# Side-chain substitutions in a minibinder against RuvC

The target is RuvC from Paenibacillus, an endonuclease that cleaves Holliday junctions. The site is a helix and its flanking loops, where hydrophobic side chains lie among lysines and glutamates.

Target sequence: MEGAMTHFVGIDPSTKTGFVRIGLDGTVLVEKLITSEHTEDVKRLSDLVEQIVIELNHDDVICIESLSIASKGSFANQMCGLQYMLRSKILGMGMTYINAAPTQLKKFVTGHHQAKKEAFILPLFKNYGYENSDDNIRDAYGLAQIARSVRTGVFANKKQEEVVRKVLQSAKA

Starting binder, 72 residues: QRRADLAGLTERQRQRVLAADALDDAMDRFLRRRGERGQSADEDDYDEDEFWDYVYRNYPGLRRLHERLKRR

Computed backbone of the complex, before any changes:
């Protein structure tokens, strides 16, 4: 089968952006942390967006972790900027994405909406045989599996199905 | 426990099966214990920290696996 293959991409935008690509059968194809050495904030955020989008393919199913609404301060403003710069760039490329709130990612991975990042470790191993010592990459892996479940309708459990249903329902306002 | 089901598996597959069985057992027993104590036994209505404290106290194999997987 020549031509584009659908992959599932999880992106956790931050100063250390987790990026994970998995195939239809769940094979991990890419795991990386995307960072920028620029000290000026606009250049750093622009650089992060450019590095992320260069990794994307048109047929990708993309899940991006959205922001916590409770965030405040200059850093939170920069992360909000990063989020919307990335969304805008993806849309401008003729692509689309799925958003998952932090509580939705936690519930998808662990079954519980209030989970510490270390609580991801055993459920990811149980459900997917997946392990990685980096919190940012584990988050991105969970997001990639959300994207995969959205497209395939395959869930490890009933709670994952509930999360995906709500993620899709909240896609439009 | 399914000893016969484990015989044809790789070590990683075996670890995954055992971890899954232990985690499922831990959740079932945790929720039952909450019900016996007059608390909600709803799998959507519990404290995550309380659950993991229960797991690591009562399932030392899961605790060891978690620590191995956690290392950077």
């Amino acid at each position: 089968m020549e031509g584009a293959m659908t992959h599932f991409v999880g992106i956790d935008p931050s100063t250390k952006t987790g990026f994970v690509r998995i195939g239809l059968d769940g094979t991990v194809l890419v795991e990386k942390l995307i960072t920028s050495e620029h000290t000026e904030d606009v250049k750093r955020l622009s650089d992060l967006v450019e590095q992320i989008v260069i990794e994307l393919n048109h047929d990708d199913v993309i899940c991006i972790e959205s922001l916590s609404i409770a965030s405040k301060g200059s850093f939170a403003n920069q992360m909000c900027g990063l989020q919307y710069m990335l969304r805008s760039k993806i849309l401008g490329m003729g692509m689309t994405y799925i958003n998952a709130a932090p509580t939705q990612l936690k519930k998808f991975v662990t079954g519980h909406h209030q989970a510490k990042k270390e609580a991801f470790i055993l459920p990811l191993f149980k459900n997917y045989g997946y392990e990685n010592s980096d919190d940012n990459i584990r988050d991105a892996y969970g997001l990639a599996q959300i994207a995969r479940s959205v497209r395939t309708g395959v869930f490890a459990n009933k709670k994952q199905e509930e999360v995906v249903r709500k993620v899709l329902q909240s896609a439009k306002a | 426990q399914r000893r016969a089901d484990l015989a044809g598996l790789t070590e990683r597959q075996r670890q995954r099966v055992l971890a899954a069985d232990a985690l499922d057992d831990a959740m079932d027993r945790f929720l039952r214990r909450r019900g016996e104590r007059g608390q909600s036994a709803d799998e959507d209505d519990y404290d995550e920290d309380e659950f993991w404290d229960y797991v690591y106290r009562n399932y030392p194999g899961l605790r060891r696996l978690h620590e191995r997987l956690k290392r950077r």

All structures here are predicted, and each binding outcome is computed from them rather than measured. Every design is built on and compared with the incumbent, the best design so far. Substituted residues belong to the binder, and the residues they contact belong to the target.

## Design 1: lysine 70 to glutamine

Lys70, in the binder's fourth helix, lies against target Ile121 and forms a salt bridge with Glu118. With glutamine, the binder is predicted to bind more weakly, and no reliable pose emerges. Losing the charge that pairs with Glu118 is a likely cause.

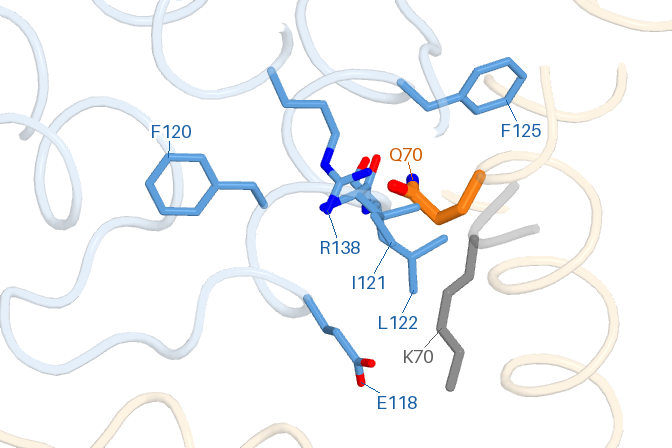
Lysine 70 to glutamine, overlaid on the earlier pose near Glu118 and Ile121, with the old side chain gray, the new one orange and target residues blue. The close-ups each come from a single predicted structure, whose polar contacts are dashed; the text goes by what most predictions agree on, which may be fewer bonds.

## Design 2: glutamine 15 to leucine, glutamate 48 to isoleucine

Gln15, in the second helix, touches target Phe125, while Glu48, in the third, touches His112 and Ala115. Computed binding goes up, and this design becomes the incumbent. Leu15 stays on Phe125 and Ile48 on His112. Nonpolar side chains probably cover these rings at less cost in lost hydration, although neither substitution can be credited alone.

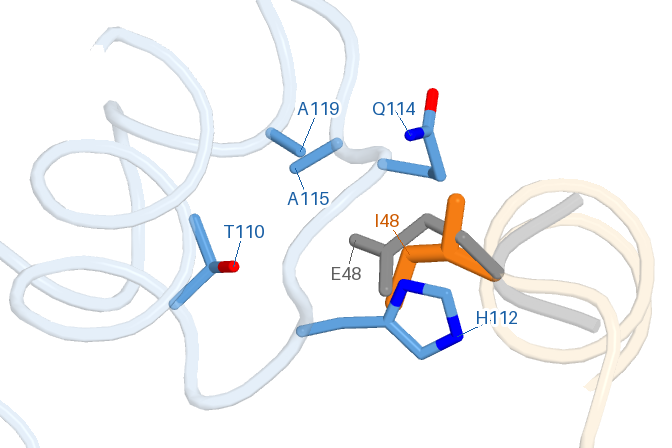
Glutamate 48 to isoleucine, with target His112, Gln114 and Ala115.

## Design 3: arginine 12 to glutamate

Arg12, in the second helix, rests on target Phe125, hydrogen-bonds to the Gly129 backbone and pairs with Glu131. Reversing its charge is expected to reduce affinity. Glu12 keeps only the Phe125 contact, probably because a carboxylate cannot donate the hydrogen bond and repels Glu131.

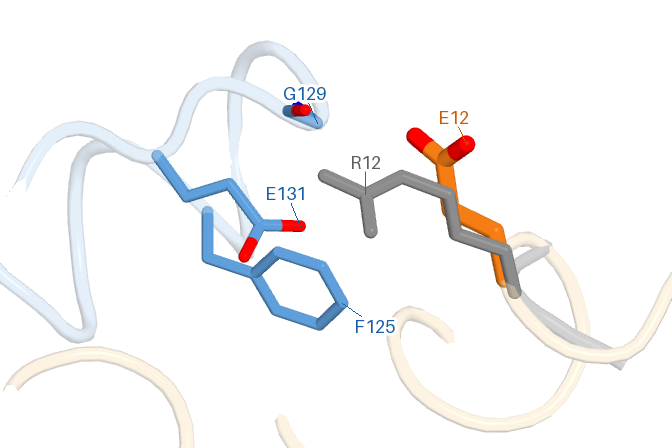
Arginine 12 to glutamate, with target Phe125, Gly129 and Glu131.

## Design 4: arginine 16 to leucine, arginine 72 to glutamine

Arg16, in the second helix, hydrogen-bonds to the backbone of target Phe125, Lys126 and Asn127 and packs against Phe125, Tyr128 and Gly129. The terminal Arg72 pairs with Glu131, and its backbone bonds to Ser133. The result is a large predicted loss, with no dependable pose. Both substitutions remove a charged hydrogen-bond donor, so either could be responsible.

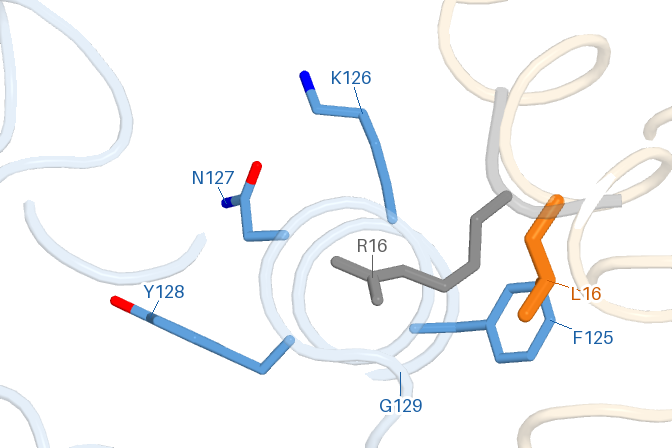
Arginine 16 to leucine, overlaid on the earlier pose beside target Phe125 through Gly129.

## Design 5: isoleucine 48 to aspartate, histidine 66 to tyrosine

Ile48 covers target His112. His66, in the fourth helix, bonds to the Glu118 backbone and touches Ile121 and Leu122. This design is predicted to bind much worse. Asp48 touches Ala115 instead of His112, and Tyr66 packs in place without the hydrogen bond. Binder Trp52 also leaves Pro123, while binder Glu43 gains a salt bridge to Lys159. The lost packing and hydrogen bond may both contribute.

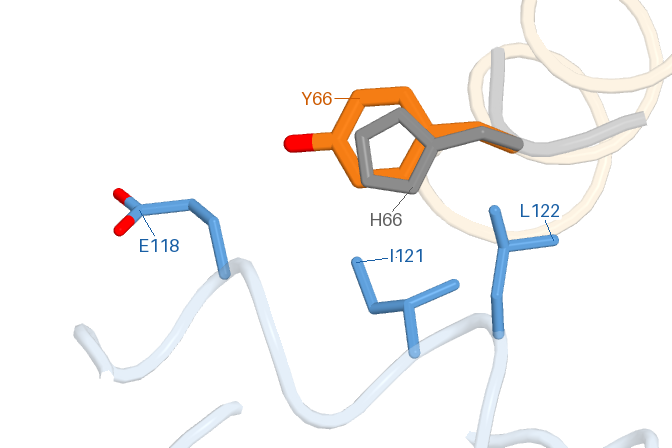
Histidine 66 to tyrosine, with target Glu118, Ile121 and Leu122.

## Design 6: leucine 69 to methionine

Leu69, in the fourth helix, sits against target Ile121, Phe125 and Glu131. Methionine brings a predicted gain and enters the incumbent. It keeps the same partners, while binder Ala19 picks up Phe125, Leu23 meets Leu122, and Asp24 pairs with Lys126. The flexible, unbranched side chain may let the second helix settle more closely.

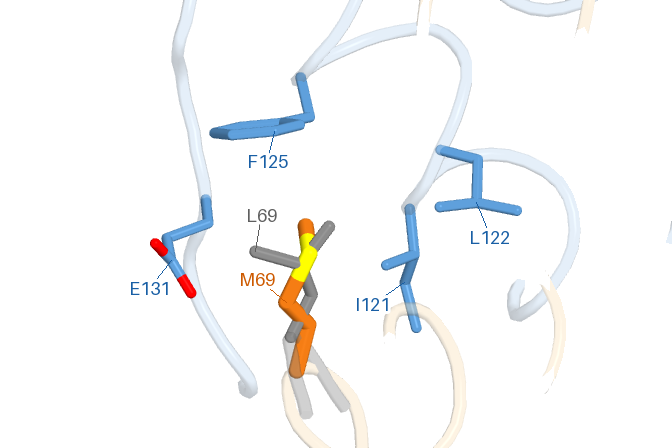
Leucine 69 to methionine, with target Ile121, Leu122, Phe125 and Glu131.

## Design 7: leucine 15 to phenylalanine, aspartate 24 to tyrosine

Leu15 contacts target Phe125, and Asp24, further along the same helix, forms a salt bridge with Lys126. Computed binding goes down sharply, and the pose becomes uncertain. Crowding at Phe125 and removal of the charge facing Lys126 are both plausible causes.

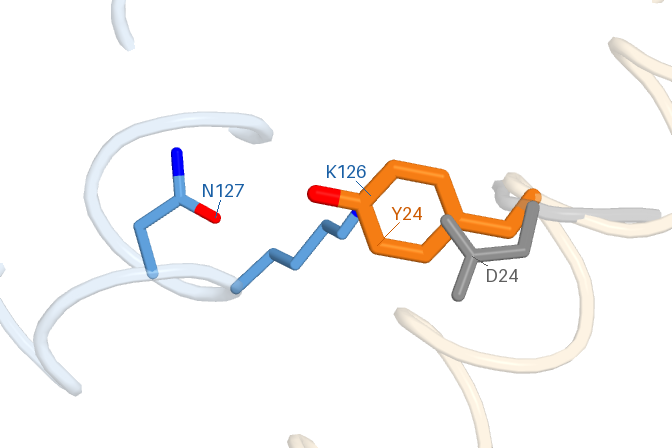
Aspartate 24 to tyrosine, overlaid on the earlier pose near target Lys126 and Asn127.

## Design 8: arginine 16 to leucine

Here Arg16, which bonds to the backbone at the end of the target helix, changes alone. The binder is predicted to bind far more weakly. Leu16 touches Phe125, Lys126 and Gly129 but makes no hydrogen bonds. Packing appears unable to replace the bonds to the exposed carbonyls, which could also account for design 4.

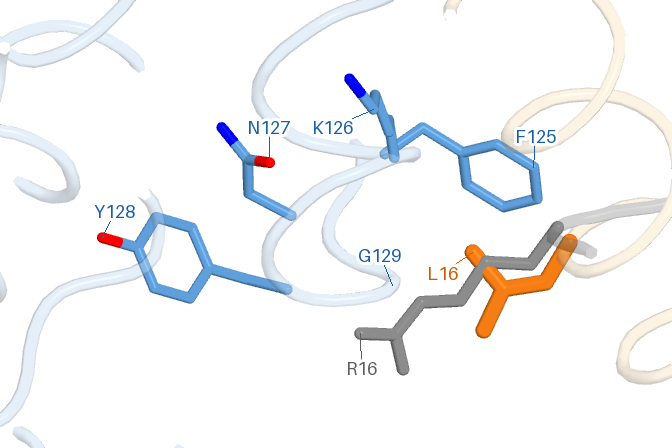
Arginine 16 to leucine, with target Phe125 through Gly129.

## Design 9: arginine 16 to lysine, leucine 65 to tyrosine

Arg16 caps the target helix, and Leu65, in the binder's fourth helix, lies on Leu122 and Phe125. The pair of substitutions is expected to reduce affinity greatly, and the binder cannot be placed with confidence. Lysine retains the charge but lacks arginine's broad array of donors, while tyrosine may crowd the hydrophobic patch. Their effects cannot be separated.

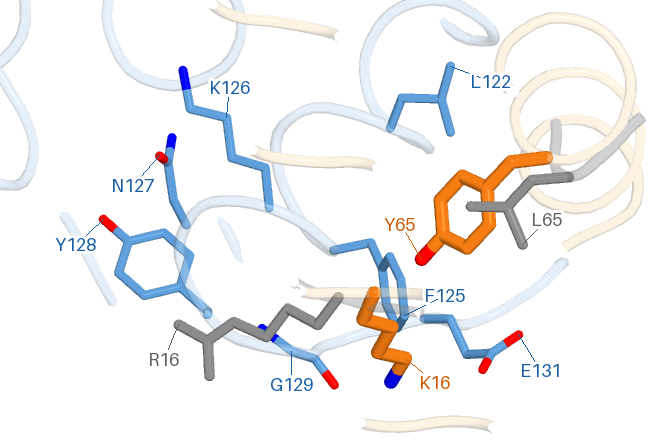
Arginine 16 to lysine and leucine 65 to tyrosine, overlaid on the earlier pose near target Leu122 and Phe125 through Gly129.

## Design 10: arginine 16 to methionine, tryptophan 52 to methionine

Arg16 holds the target backbone, while Trp52, in the third helix, spans Ala119, Leu122 and Pro123. A large predicted loss follows, again without a trustworthy pose. Methionine probably supplies neither arginine's hydrogen bonds nor tryptophan's broad surface, though the share of each is unknown.

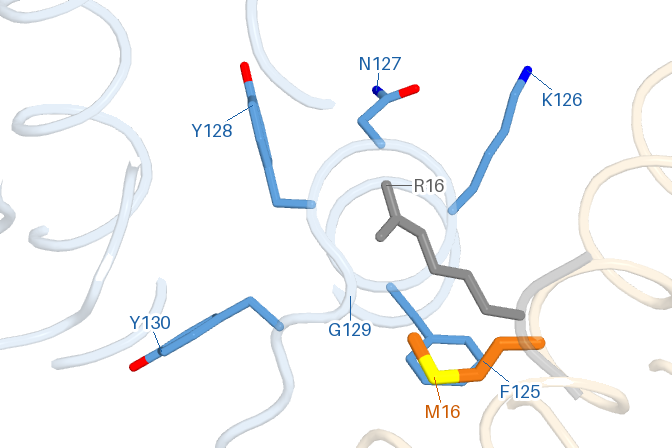
Arginine 16 to methionine, overlaid on the earlier pose beside target Phe125 through Tyr130.

## Design 11: glutamate 43 to lysine, arginine 71 to leucine

Glu43, in a loop, touches target Lys159 and bonds to it through the binder backbone. Arg71, in the fourth helix, has no stable partner. Computed binding is essentially unchanged, and the incumbent stays. Lys43 makes no lasting contact and Leu71 only grazes Ser133, suggesting that these contacts matter little or that the changes offset each other.

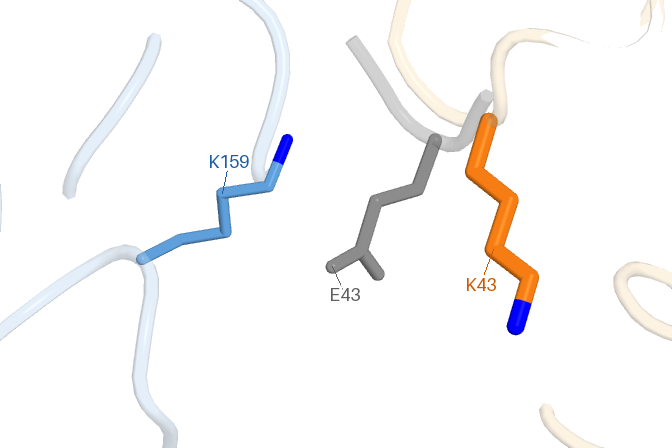
Glutamate 43 to lysine, with target Lys159.

## Design 12: arginine 16 to tyrosine

Arg16 donates hydrogen bonds to the backbone of target Phe125 through Asn127. With tyrosine, computed binding falls steeply and no convincing pose is found. A rigid ring ending in a hydroxyl presumably cannot reproduce that network.

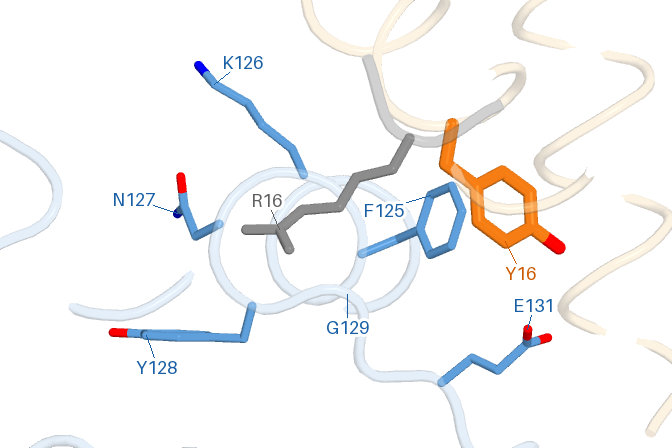
Arginine 16 to tyrosine, overlaid on the earlier pose near target Phe125 through Gly129 and Glu131.

## Design 13: aspartate 5 to glycine, alanine 20 to serine

Asp5, in the first helix, makes no steady contact, and Ala20, in the second, touches target Lys126. This design is predicted to bind more tightly, and both substitutions carry forward. Gly5 likewise has no steady partner and Ser20 still touches Lys126, so the contacts do not explain the gain.

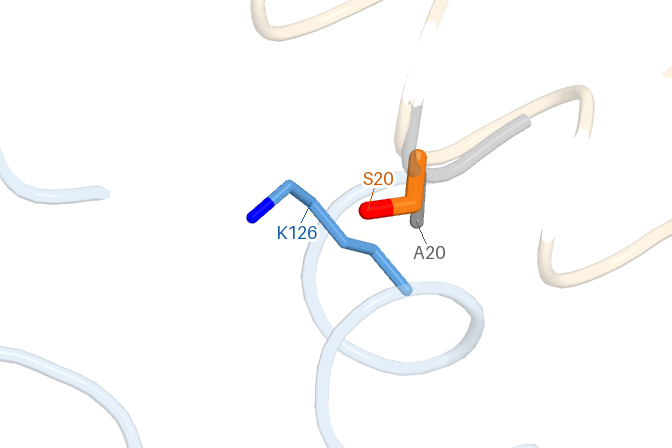
Alanine 20 to serine, with target Lys126.

## Design 14: histidine 66 to tyrosine, lysine 70 to glutamine

His66 lies against target Glu118, Ile121 and Leu122, while Lys70 touches Ile121 and pairs with Glu118. The combination is predicted to bind worse. Tyr66 keeps the same neighbours, but Gln70 retains only Ile121. The missing salt bridge is a likely contributor, consistent with design 1.

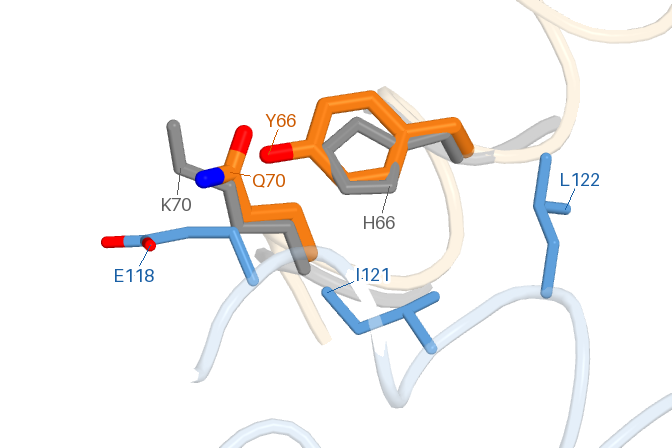
Histidine 66 to tyrosine and lysine 70 to glutamine, with target Glu118, Ile121 and Leu122.

## Design 15: glutamate 43 to tyrosine

In this incumbent, Glu43 only brushes target Lys159. Tyrosine gives a predicted loss. The ring packs against Lys159, and binder His66 trades its packing on Glu118 for a hydrogen bond to that residue's backbone. These contacts offer no clear explanation, and lost charge alone fits poorly with the neutral result of design 11.

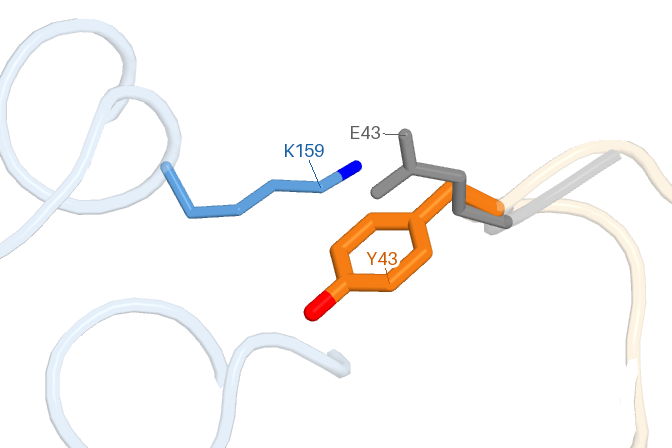
Glutamate 43 to tyrosine, with target Lys159.

## Design 16: glutamate 43 to tyrosine, histidine 66 to tyrosine

Glu43 sits at the edge of target Lys159, and His66 contacts Glu118, Ile121 and Leu122. Computed binding goes down substantially. Tyr43 has no stable contact and Tyr66 keeps its partners, but binder Ile48 leaves Gln114 and Lys70 loses Glu118. Because the drop exceeds that of design 15, the larger ring at position 66 probably adds to it, perhaps by displacing Lys70.

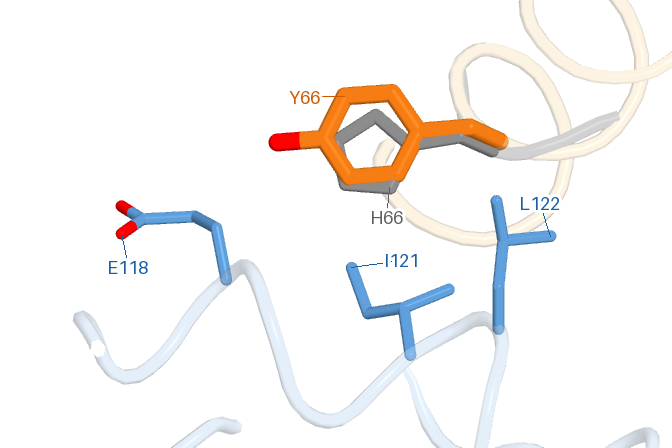
Histidine 66 to tyrosine, with target Glu118, Ile121 and Leu122.

## Design 17: serine 20 to glutamine, arginine 72 to leucine

Ser20 touches target Lys126, while Arg72 now only skims Glu131 and Ser133. The design is predicted to bind much more weakly, and its pose is unresolved. Glutamine may be too long for the space beside Lys126, but the loss of positive charge near Glu131 could also matter.

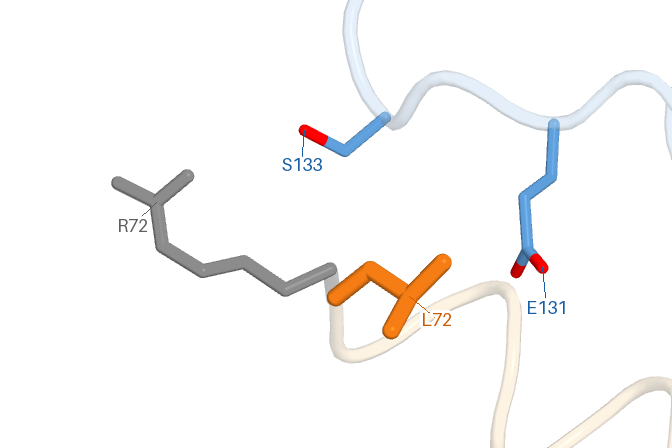
Arginine 72 to leucine, overlaid on the earlier pose near target Glu131 and Ser133.

## The resulting binder

Design 13 is the best overall. It carries Gly5, Leu15, Ser20, Ile48 and Met69, has a confidently modelled interface, and is predicted to bind far better than the starting binder.

Final sequence: QRRAGLAGLTERQRLRVLASDALDDAMDRFLRRRGERGQSADEDDYDIDEFWDYVYRNYPGLRRLHERMKRR

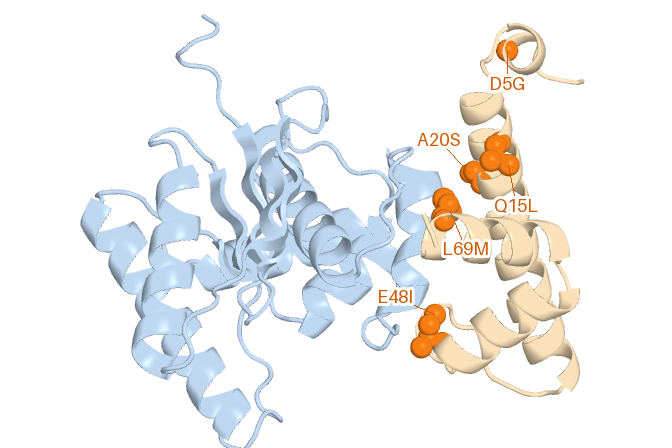
The final complex, with the target pale blue, the binder pale orange and side chains that differ from the start as orange spheres.

## What the target favors

The predictions favor nonpolar cover of target Ile121, Leu122 and Phe125, supplied by binder Leu15, Ala19, Leu23, Trp52, Leu65 and Met69, with Ile48 on target His112. Methionine is preferred to leucine at position 69.

Around this patch, they favor specific polar partners. Binder Arg16 has the strongest support: it caps the target helix, and every design that replaces it shows a large predicted loss. Arg12 facing target Glu131 and Lys70 facing Glu118 are also worth keeping. Binder Asp24, Asp44 and Asp49 complement target Lys126, Lys159 and Lys116, though none is tested alone.

The predictions argue against an acid at position 12, a neutral glutamine at 70, and tyrosine at 43 or 66. More tentatively, since the evidence comes from paired substitutions, they favor a small residue at 20, no acid at 48, and no aromatic enlargement at 15, 24 or 65.